# Recognition of a Protogenin fibronectin type-III domain by a helical minibinder

A tryptophan sits in a β-strand of the binding site on this fibronectin type-III domain of human Protogenin, just ahead of a proline-rich loop. An 82-residue minibinder meets this surface mainly through its third and fourth helices.

Target sequence: PLRPPEISLTSRSPTDILISWLPIPAKYRRGQVVLYRLSFRLSTENSIQVLELPGTTHEYLLEGLKPDSVYLVRITAATRVGLGESSVWTSHRTPKA

Starting binder sequence: SAEEEAIRLFYKLQLRHAEKLGGEAAKRFRDIWENNPEVRSILERYALYLKEEGVTEKELSEYAKKFLKFAFAKAERIAQNQ

Backbone model:
């Protein structure tokens, strides 16, 4: 089965999070990863924002975030047969301004 | 074992790529490997995952480059939390 990607979260400034993940091999038997779904939200809010990224992507910079705030992030890979398992939600606190 | 060999190959490819970036990158990767059990565990799991999925030795170099960037970012995050 399609495994969720391993992810890492780092801030370069108080208002961003760089999300990095390891690629799932293109030769995966159920098909190639065609896209990644990146989901994130503030820990204090239920509203989840979702981005769909090309299957060749291995990092993405979220900008325009609040400083000193906890965000929850997860990523899901999709193939032509559908979405795979999502990663667990991973928390990250942006730096203070 | 075949598993140990896969891990050693992937480690060597990481180090080779880090050396191409420069001696500081190579030192940083060696330090991470020796002193960061979380990143080491991820490397081992990923190397075996790539082998299980049939990634060829020729293809491994590109995965090693991406893993190196991931490892540096992960080690930085761990250091920030200490």
């Amino acid at each position: 089965p399609l495994r969720p990607p391993e992810i890492s979260l780092t801030s370069r400034s108080p208002t961003d999070i760089l999300i990095s993940w390891l690629p799932i091999p293109a030769k995966y038997r159920r098909g190639q990863v065609v896209l990644y779904r990146l989901s994130f939200r503030l820990s204090t809010e239920n509203s989840i924002q979702v981005l769909e990224l090309p299957g060749t992507t291995h990092e993405y910079l979220l900008e325009g975030l609040k400083p000193d705030s906890v965000y929850l992030v997860r990523i899901t890979a999709a193939t032509r047969v559908g979405l795979g398992e999502s990663s667990v939600w991973t928390s990250h606190r942006t730096p203070k301004a | 074992s075949a598993e140990e060999e896969a891990i050693r190959l992937f480690y060597k490819l990481q180090l080779r790529h880090a050396e191409k970036l420069g001696g500081e990158a190579a030192k940083r990767f060696r330090d991470i490997w020796e002193n960061n059990p979380e990143v080491r565990s991820i490397l081992e799991r990923y190397a075996l995952y790539l082998k299980e999925e049939g990634v060829t030795e020729k293809e491994l170099s590109e995965y090693a480059k991406k893993f190196l960037k991931f490892a540096f970012a992960k080690a930085e995050r761990i250091a920030q939390n200490q």

All structures and effects on binding here come from a structure prediction model's assessment of the interface, and none is measured. Mutations are made in the binder, and each variant is compared with the parent sequence, the best design up to that point.

## 1. K66W

Binder K66, on helix 4, rests against P23 in the target's proline-rich loop. Tryptophan here is predicted to impair binding. The model cannot place this variant with confidence, so excess bulk is only a possible explanation.

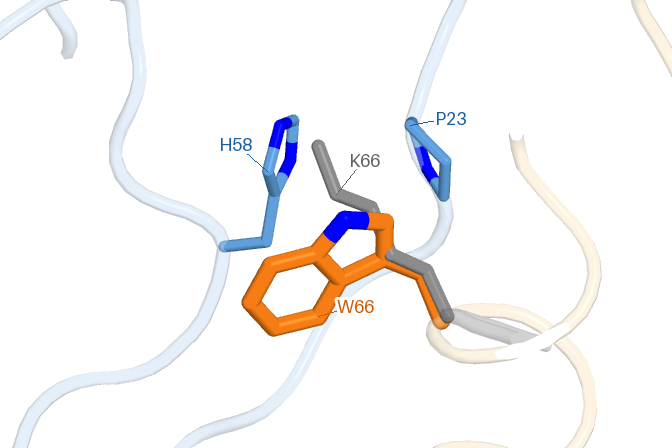
K66W beside target P23 and H58, with the old side chain in gray, the new one in orange and target residues in blue. Each close-up shows one of several predicted models, with close polar atoms joined by dashes; the description keeps to bonds found in a majority of the models.

## 2. K66I

The same lysine next to target P23 becomes isoleucine. The modelled interface improves, and this variant becomes the parent sequence. I66 touches both P23 and H58 of the target, suggesting that a compact hydrophobic group fits well against these rings. Farther along the helix, K74 gains a hydrogen bond to the target's I7 backbone, while R77 loses one to target H92.

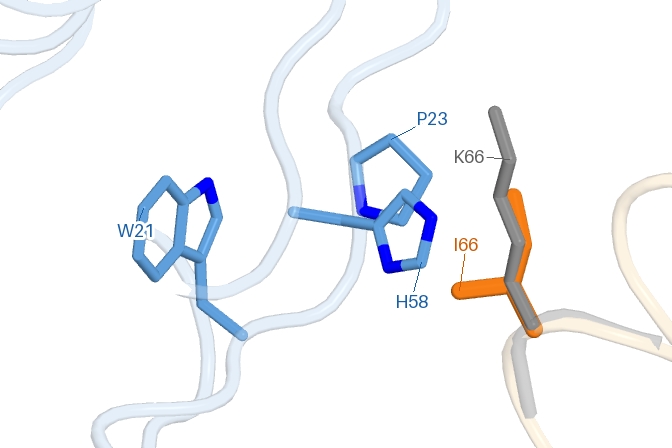
K66I with target W21, P23 and H58.

## 3. L50M

L50, on helix 3, lies against target P25. The methionine variant scores below the parent sequence. M50 finds no stable partner, and among several nearby shifts, binder Y46 loses its hydrogen bond to the target's P23 backbone. Branched leucine probably holds the proline better than flexible methionine does.

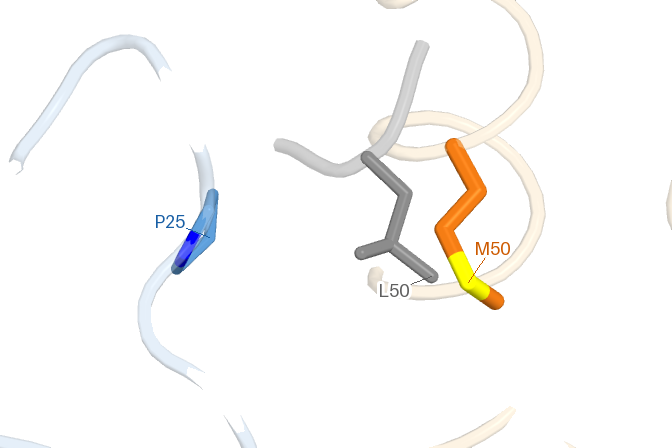
L50M next to target P25.

## 4. Y49V and F67E

Y49 on helix 3 covers target I24 and P25, while F67 on helix 4 touches target L22. Together, the mutations are predicted to be severely damaging, and no reliable bound arrangement emerges. Lost aromatic packing or a charge beside L22 could be responsible, but their effects cannot be separated.

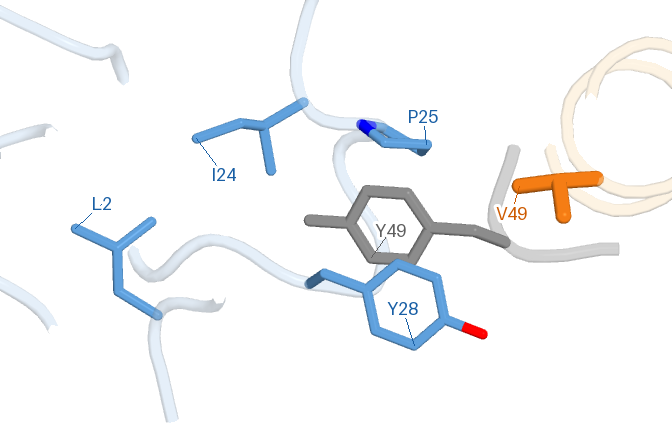
Y49V with target L2, I24, P25 and Y28.

## 5. F70S

F70 projects from helix 4 across two target segments, E6, I7 and S8 on one side and S20, W21 and L22 on the other. With serine, the modelled interaction gets much weaker. The binder's placement becomes uncertain, plausibly because a small polar group leaves this broad patch uncovered.

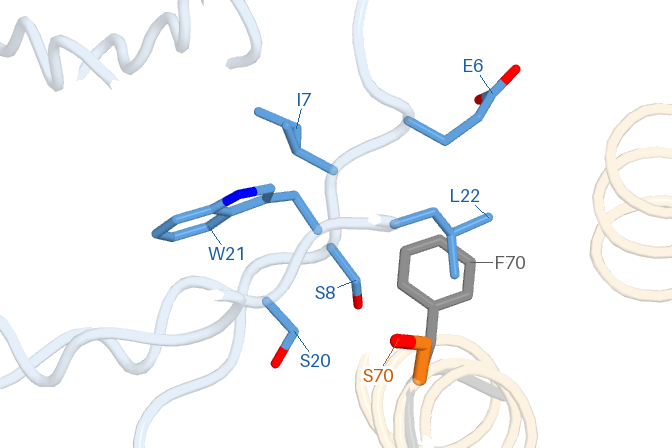
F70S, overlaid on the parent pose, with target E6 to S8 and S20 to L22.

## 6. E53M and I66Y

E53 on helix 3 contacts target P25, and I66 contacts target P23 and H58. When both are mutated, the modelled interface deteriorates. M53 shifts to target I24 and Y28, and Y66 keeps the isoleucine's partners, but binder Y49 and L50 lose P25. Looser packing on that proline may be the cost, though this variant alone cannot assign it to either mutation.

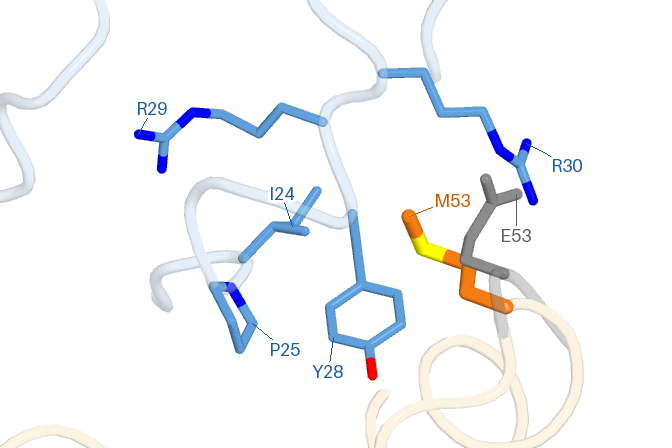
E53M among target I24, P25, Y28, R29 and R30.

## 7. F70M

Methionine replaces the ring that spans the target strands around I7 and W21. This variant scores far below the parent sequence and has no dependable docked position. Hydrophobicity alone seems insufficient here, and a flat, rigid shape probably matters.

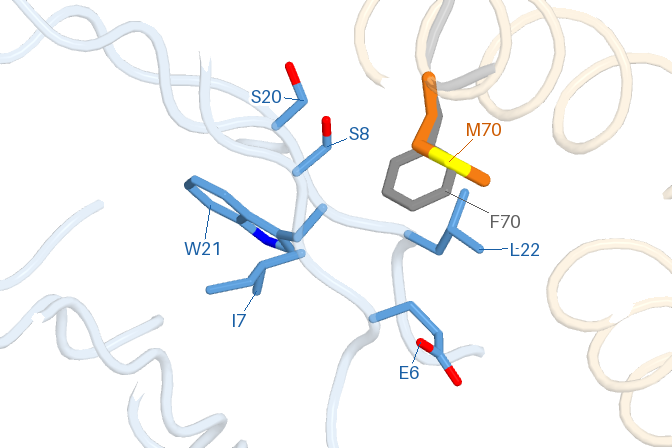
F70M, superimposed on the parent pose, with target E6 to S8 and S20 to L22.

## 8. K69E

In the parent sequence, K69 on helix 4 forms a salt bridge with target E59. Reversing its charge is predicted to impair binding greatly. The new carboxylate lies close to the target's own, making repulsion the likely cause. Binder Y49 and E53 also lose contact with target P25.

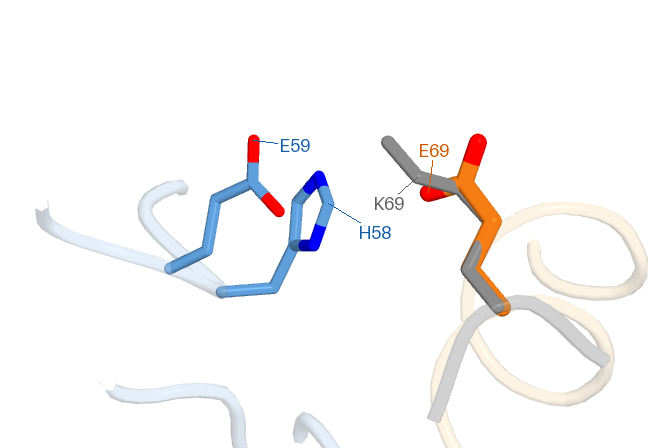
K69E near target H58 and E59.

## 9. F70N

Asparagine takes the place of F70 over the target patch that includes S8, W21 and L22. The modelled interface deteriorates sharply, again without a trustworthy pose. An amide is planar, but presumably too small and polar to stand in for the ring.

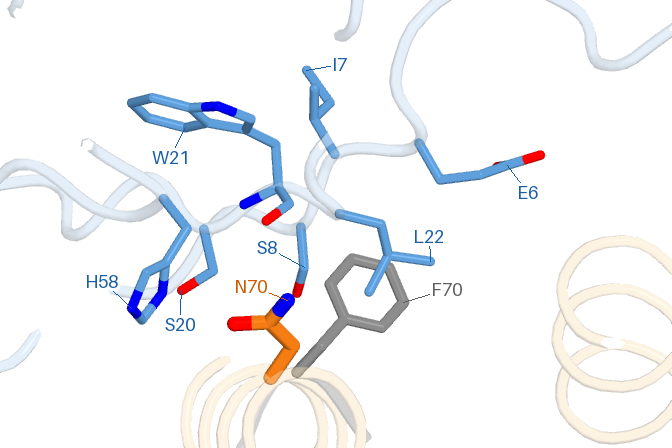
F70N, laid onto the parent pose, with target E6 to S8 and S20 to L22.

## 10. K74Y

K74 on helix 4 leans on target S8, shares a backbone hydrogen bond with it, and also bonds to the target's I7 backbone. Tyrosine is predicted to be tolerated, with little change, and is not carried forward. Y74 keeps both S8 interactions but drops the bond to I7, which therefore appears dispensable.

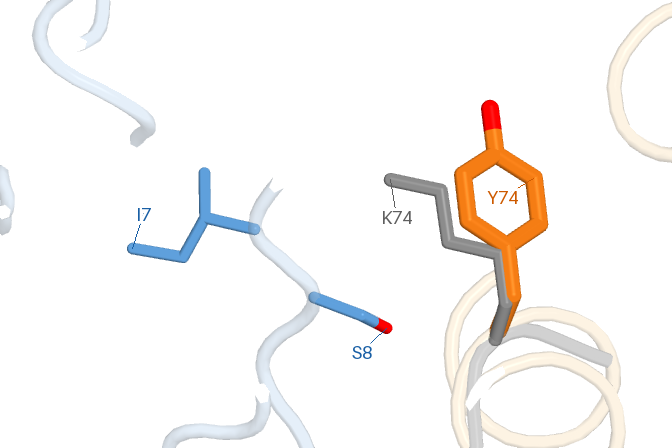
K74Y alongside target I7 and S8.

## 11. K69S

Serine replaces the lysine paired with target E59. The variant scores about level with the parent sequence, which keeps K69. S69 makes no lasting target contact, so the salt bridge seems to add little. The K69E penalty then more likely reflects repulsion than lost attraction.

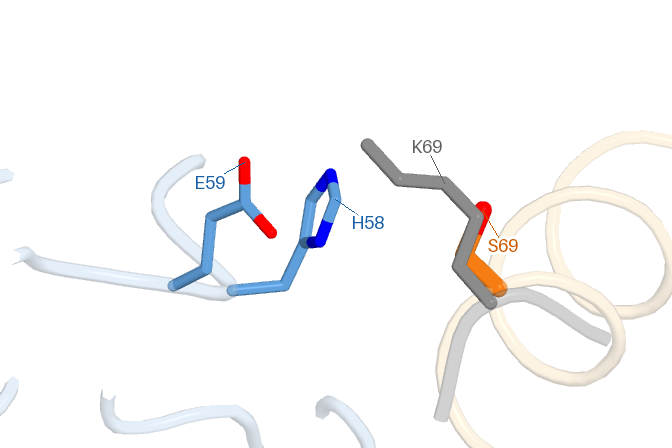
K69S with target H58 and E59.

## 12. K74T and R77S

Two long, basic side chains on helix 4 are shortened. K74 contacts target I7 and S8, while R77 touches target L9 and hydrogen bonds to the backbones of L9 and S91. The modelled interaction gets much stronger, and both mutations enter the parent sequence.

T74 hydrogen bonds to target S8, and S77 retains the bond to the L9 backbone. Binder A73 adds a backbone hydrogen bond to S8, while E76 and Q80 settle against target T10. Short hydroxyl-bearing residues may let the helix lie closer to the strand, although neither mutation can be credited alone.

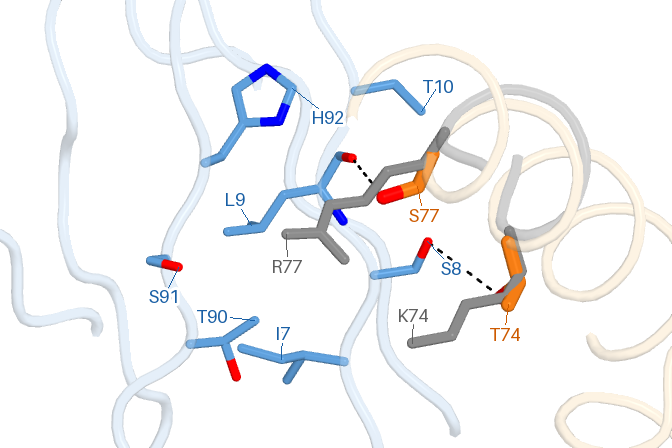
K74T and R77S with target I7 to T10 and T90 to H92.

## 13. I66Y

I66, against target P23 and H58, now becomes tyrosine with no accompanying mutation. The change is predicted to be damaging. Y66 keeps both partners, yet binder Y49, L50 and E53 all lose target P25. Taken with variants 1 and 6, this suggests that a large ring at position 66 disturbs the binder's seating on the loop.

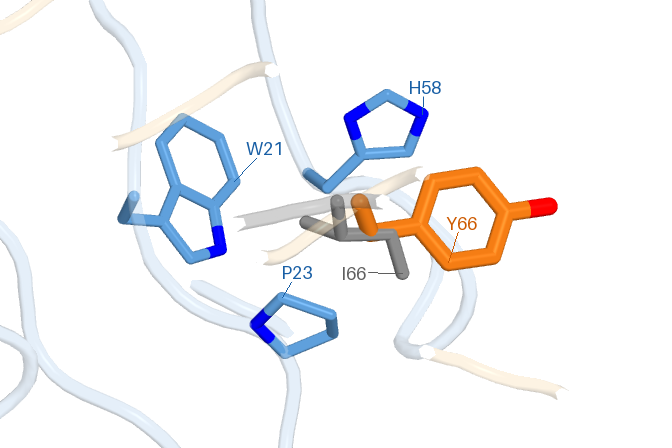
I66Y beside target W21, P23 and H58.

## 14. F70Y

This mutation adds a hydroxyl to the ring covering target E6 to S8 and S20 to L22. Predicted binding is essentially unchanged, and F70 stays. Y70 touches all the same residues, supporting the inference that this patch calls for an aromatic ring.

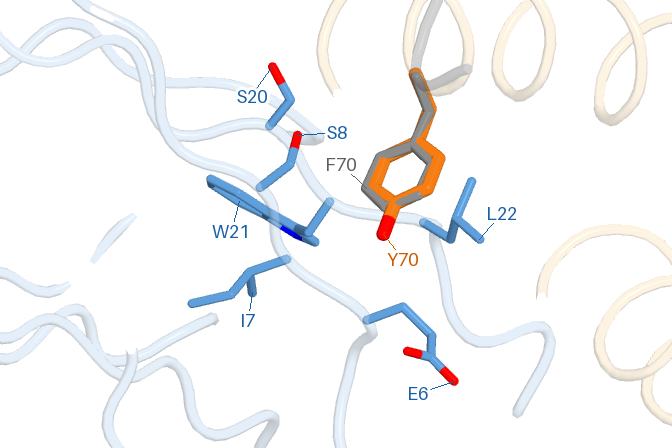
F70Y with target E6 to S8 and S20 to L22.

## 15. S77T

S77 hydrogen bonds to the target's L9 backbone. With threonine, the design scores below the parent sequence. T77 keeps that bond, touches L9 and bonds to target T10, but other contacts disappear, including those of binder A73 with S8 and binder Q80 with T10. The extra methyl group may prop the helix away from the strand.

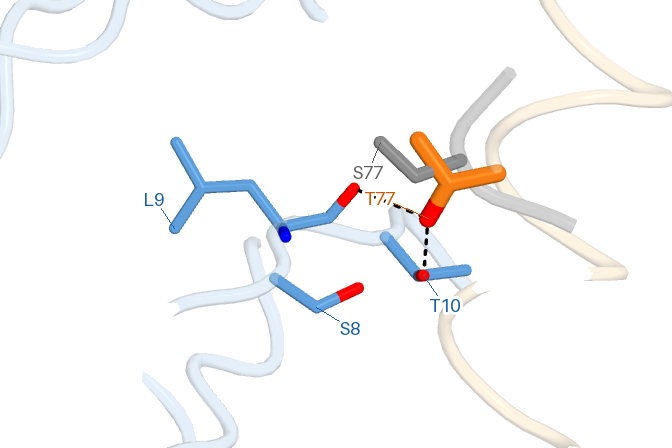
S77T next to target S8, L9 and T10.

## 16. E76F

E76 on helix 4 rests on target T10. Phenylalanine is predicted to be tolerated without clear benefit, so the parent sequence stands. F76 still touches T10, and binder E53 gains a salt bridge to target R29, while binder Y49, A73 and Q80 give up contacts. These changes may offset one another.

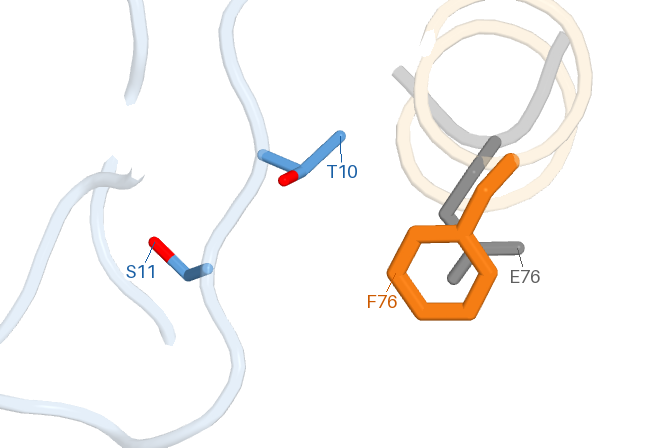
E76F near target T10 and S11.

## 17. F67A

F67, which contacts target L22, is trimmed to alanine. The mutation is predicted to be advantageous and is retained. A67 only grazes L22, and binder Q80 loses contact with target H92, so the contacts do not explain the gain.

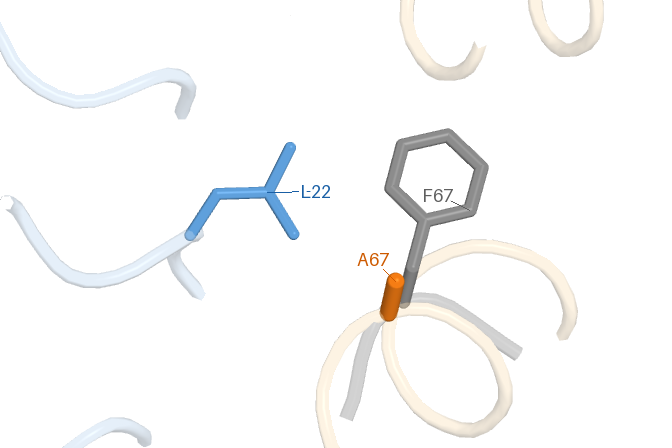
F67A beside target L22.

## What the predictions favor

The best design is variant 17, which carries K66I, F67A, K74T and R77S. It scores far above the starting design, and its interface is predicted with confidence.

Final binder sequence: SAEEEAIRLFYKLQLRHAEKLGGEAAKRFRDIWENNPEVRSILERYALYLKEEGVTEKELSEYAKIALKFAFATAESIAQNQ

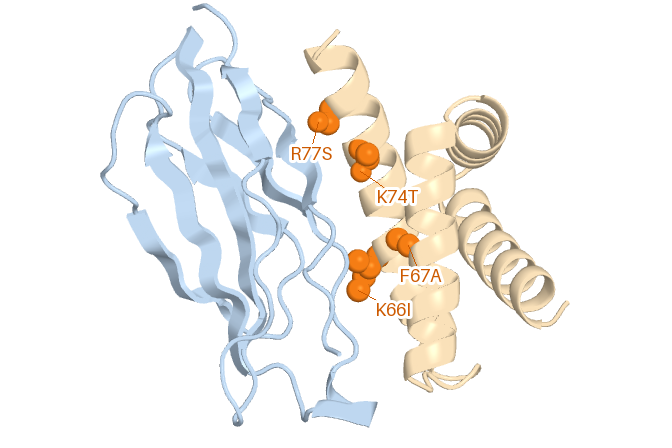
The final complex, with the target in pale blue, the binder in pale orange and side chains that differ from the start as orange spheres.

The predictions favor an aromatic anchor, phenylalanine or tyrosine, at binder position 70, spanning the target strands around I7 and W21. Along target S8 to T10, they favor short hydrogen-bonding side chains, with T74 and S77 as a pair. On the proline-rich loop, they favor compact hydrophobic packing by I66 at target P23 and H58 and by L50 at target P25, with binder Y46, Y49 and Y63 also covering the loop. Alanine is preferred to phenylalanine at position 67, while position 76 accepts glutamate or phenylalanine and position 69 accepts lysine or serine.

The changes to avoid, by these predictions, are a nonaromatic residue at 70, a bulky ring at 66, methionine at 50, threonine at 77, the pairing of Y49V with F67E, and a negative charge at 69 facing target E59.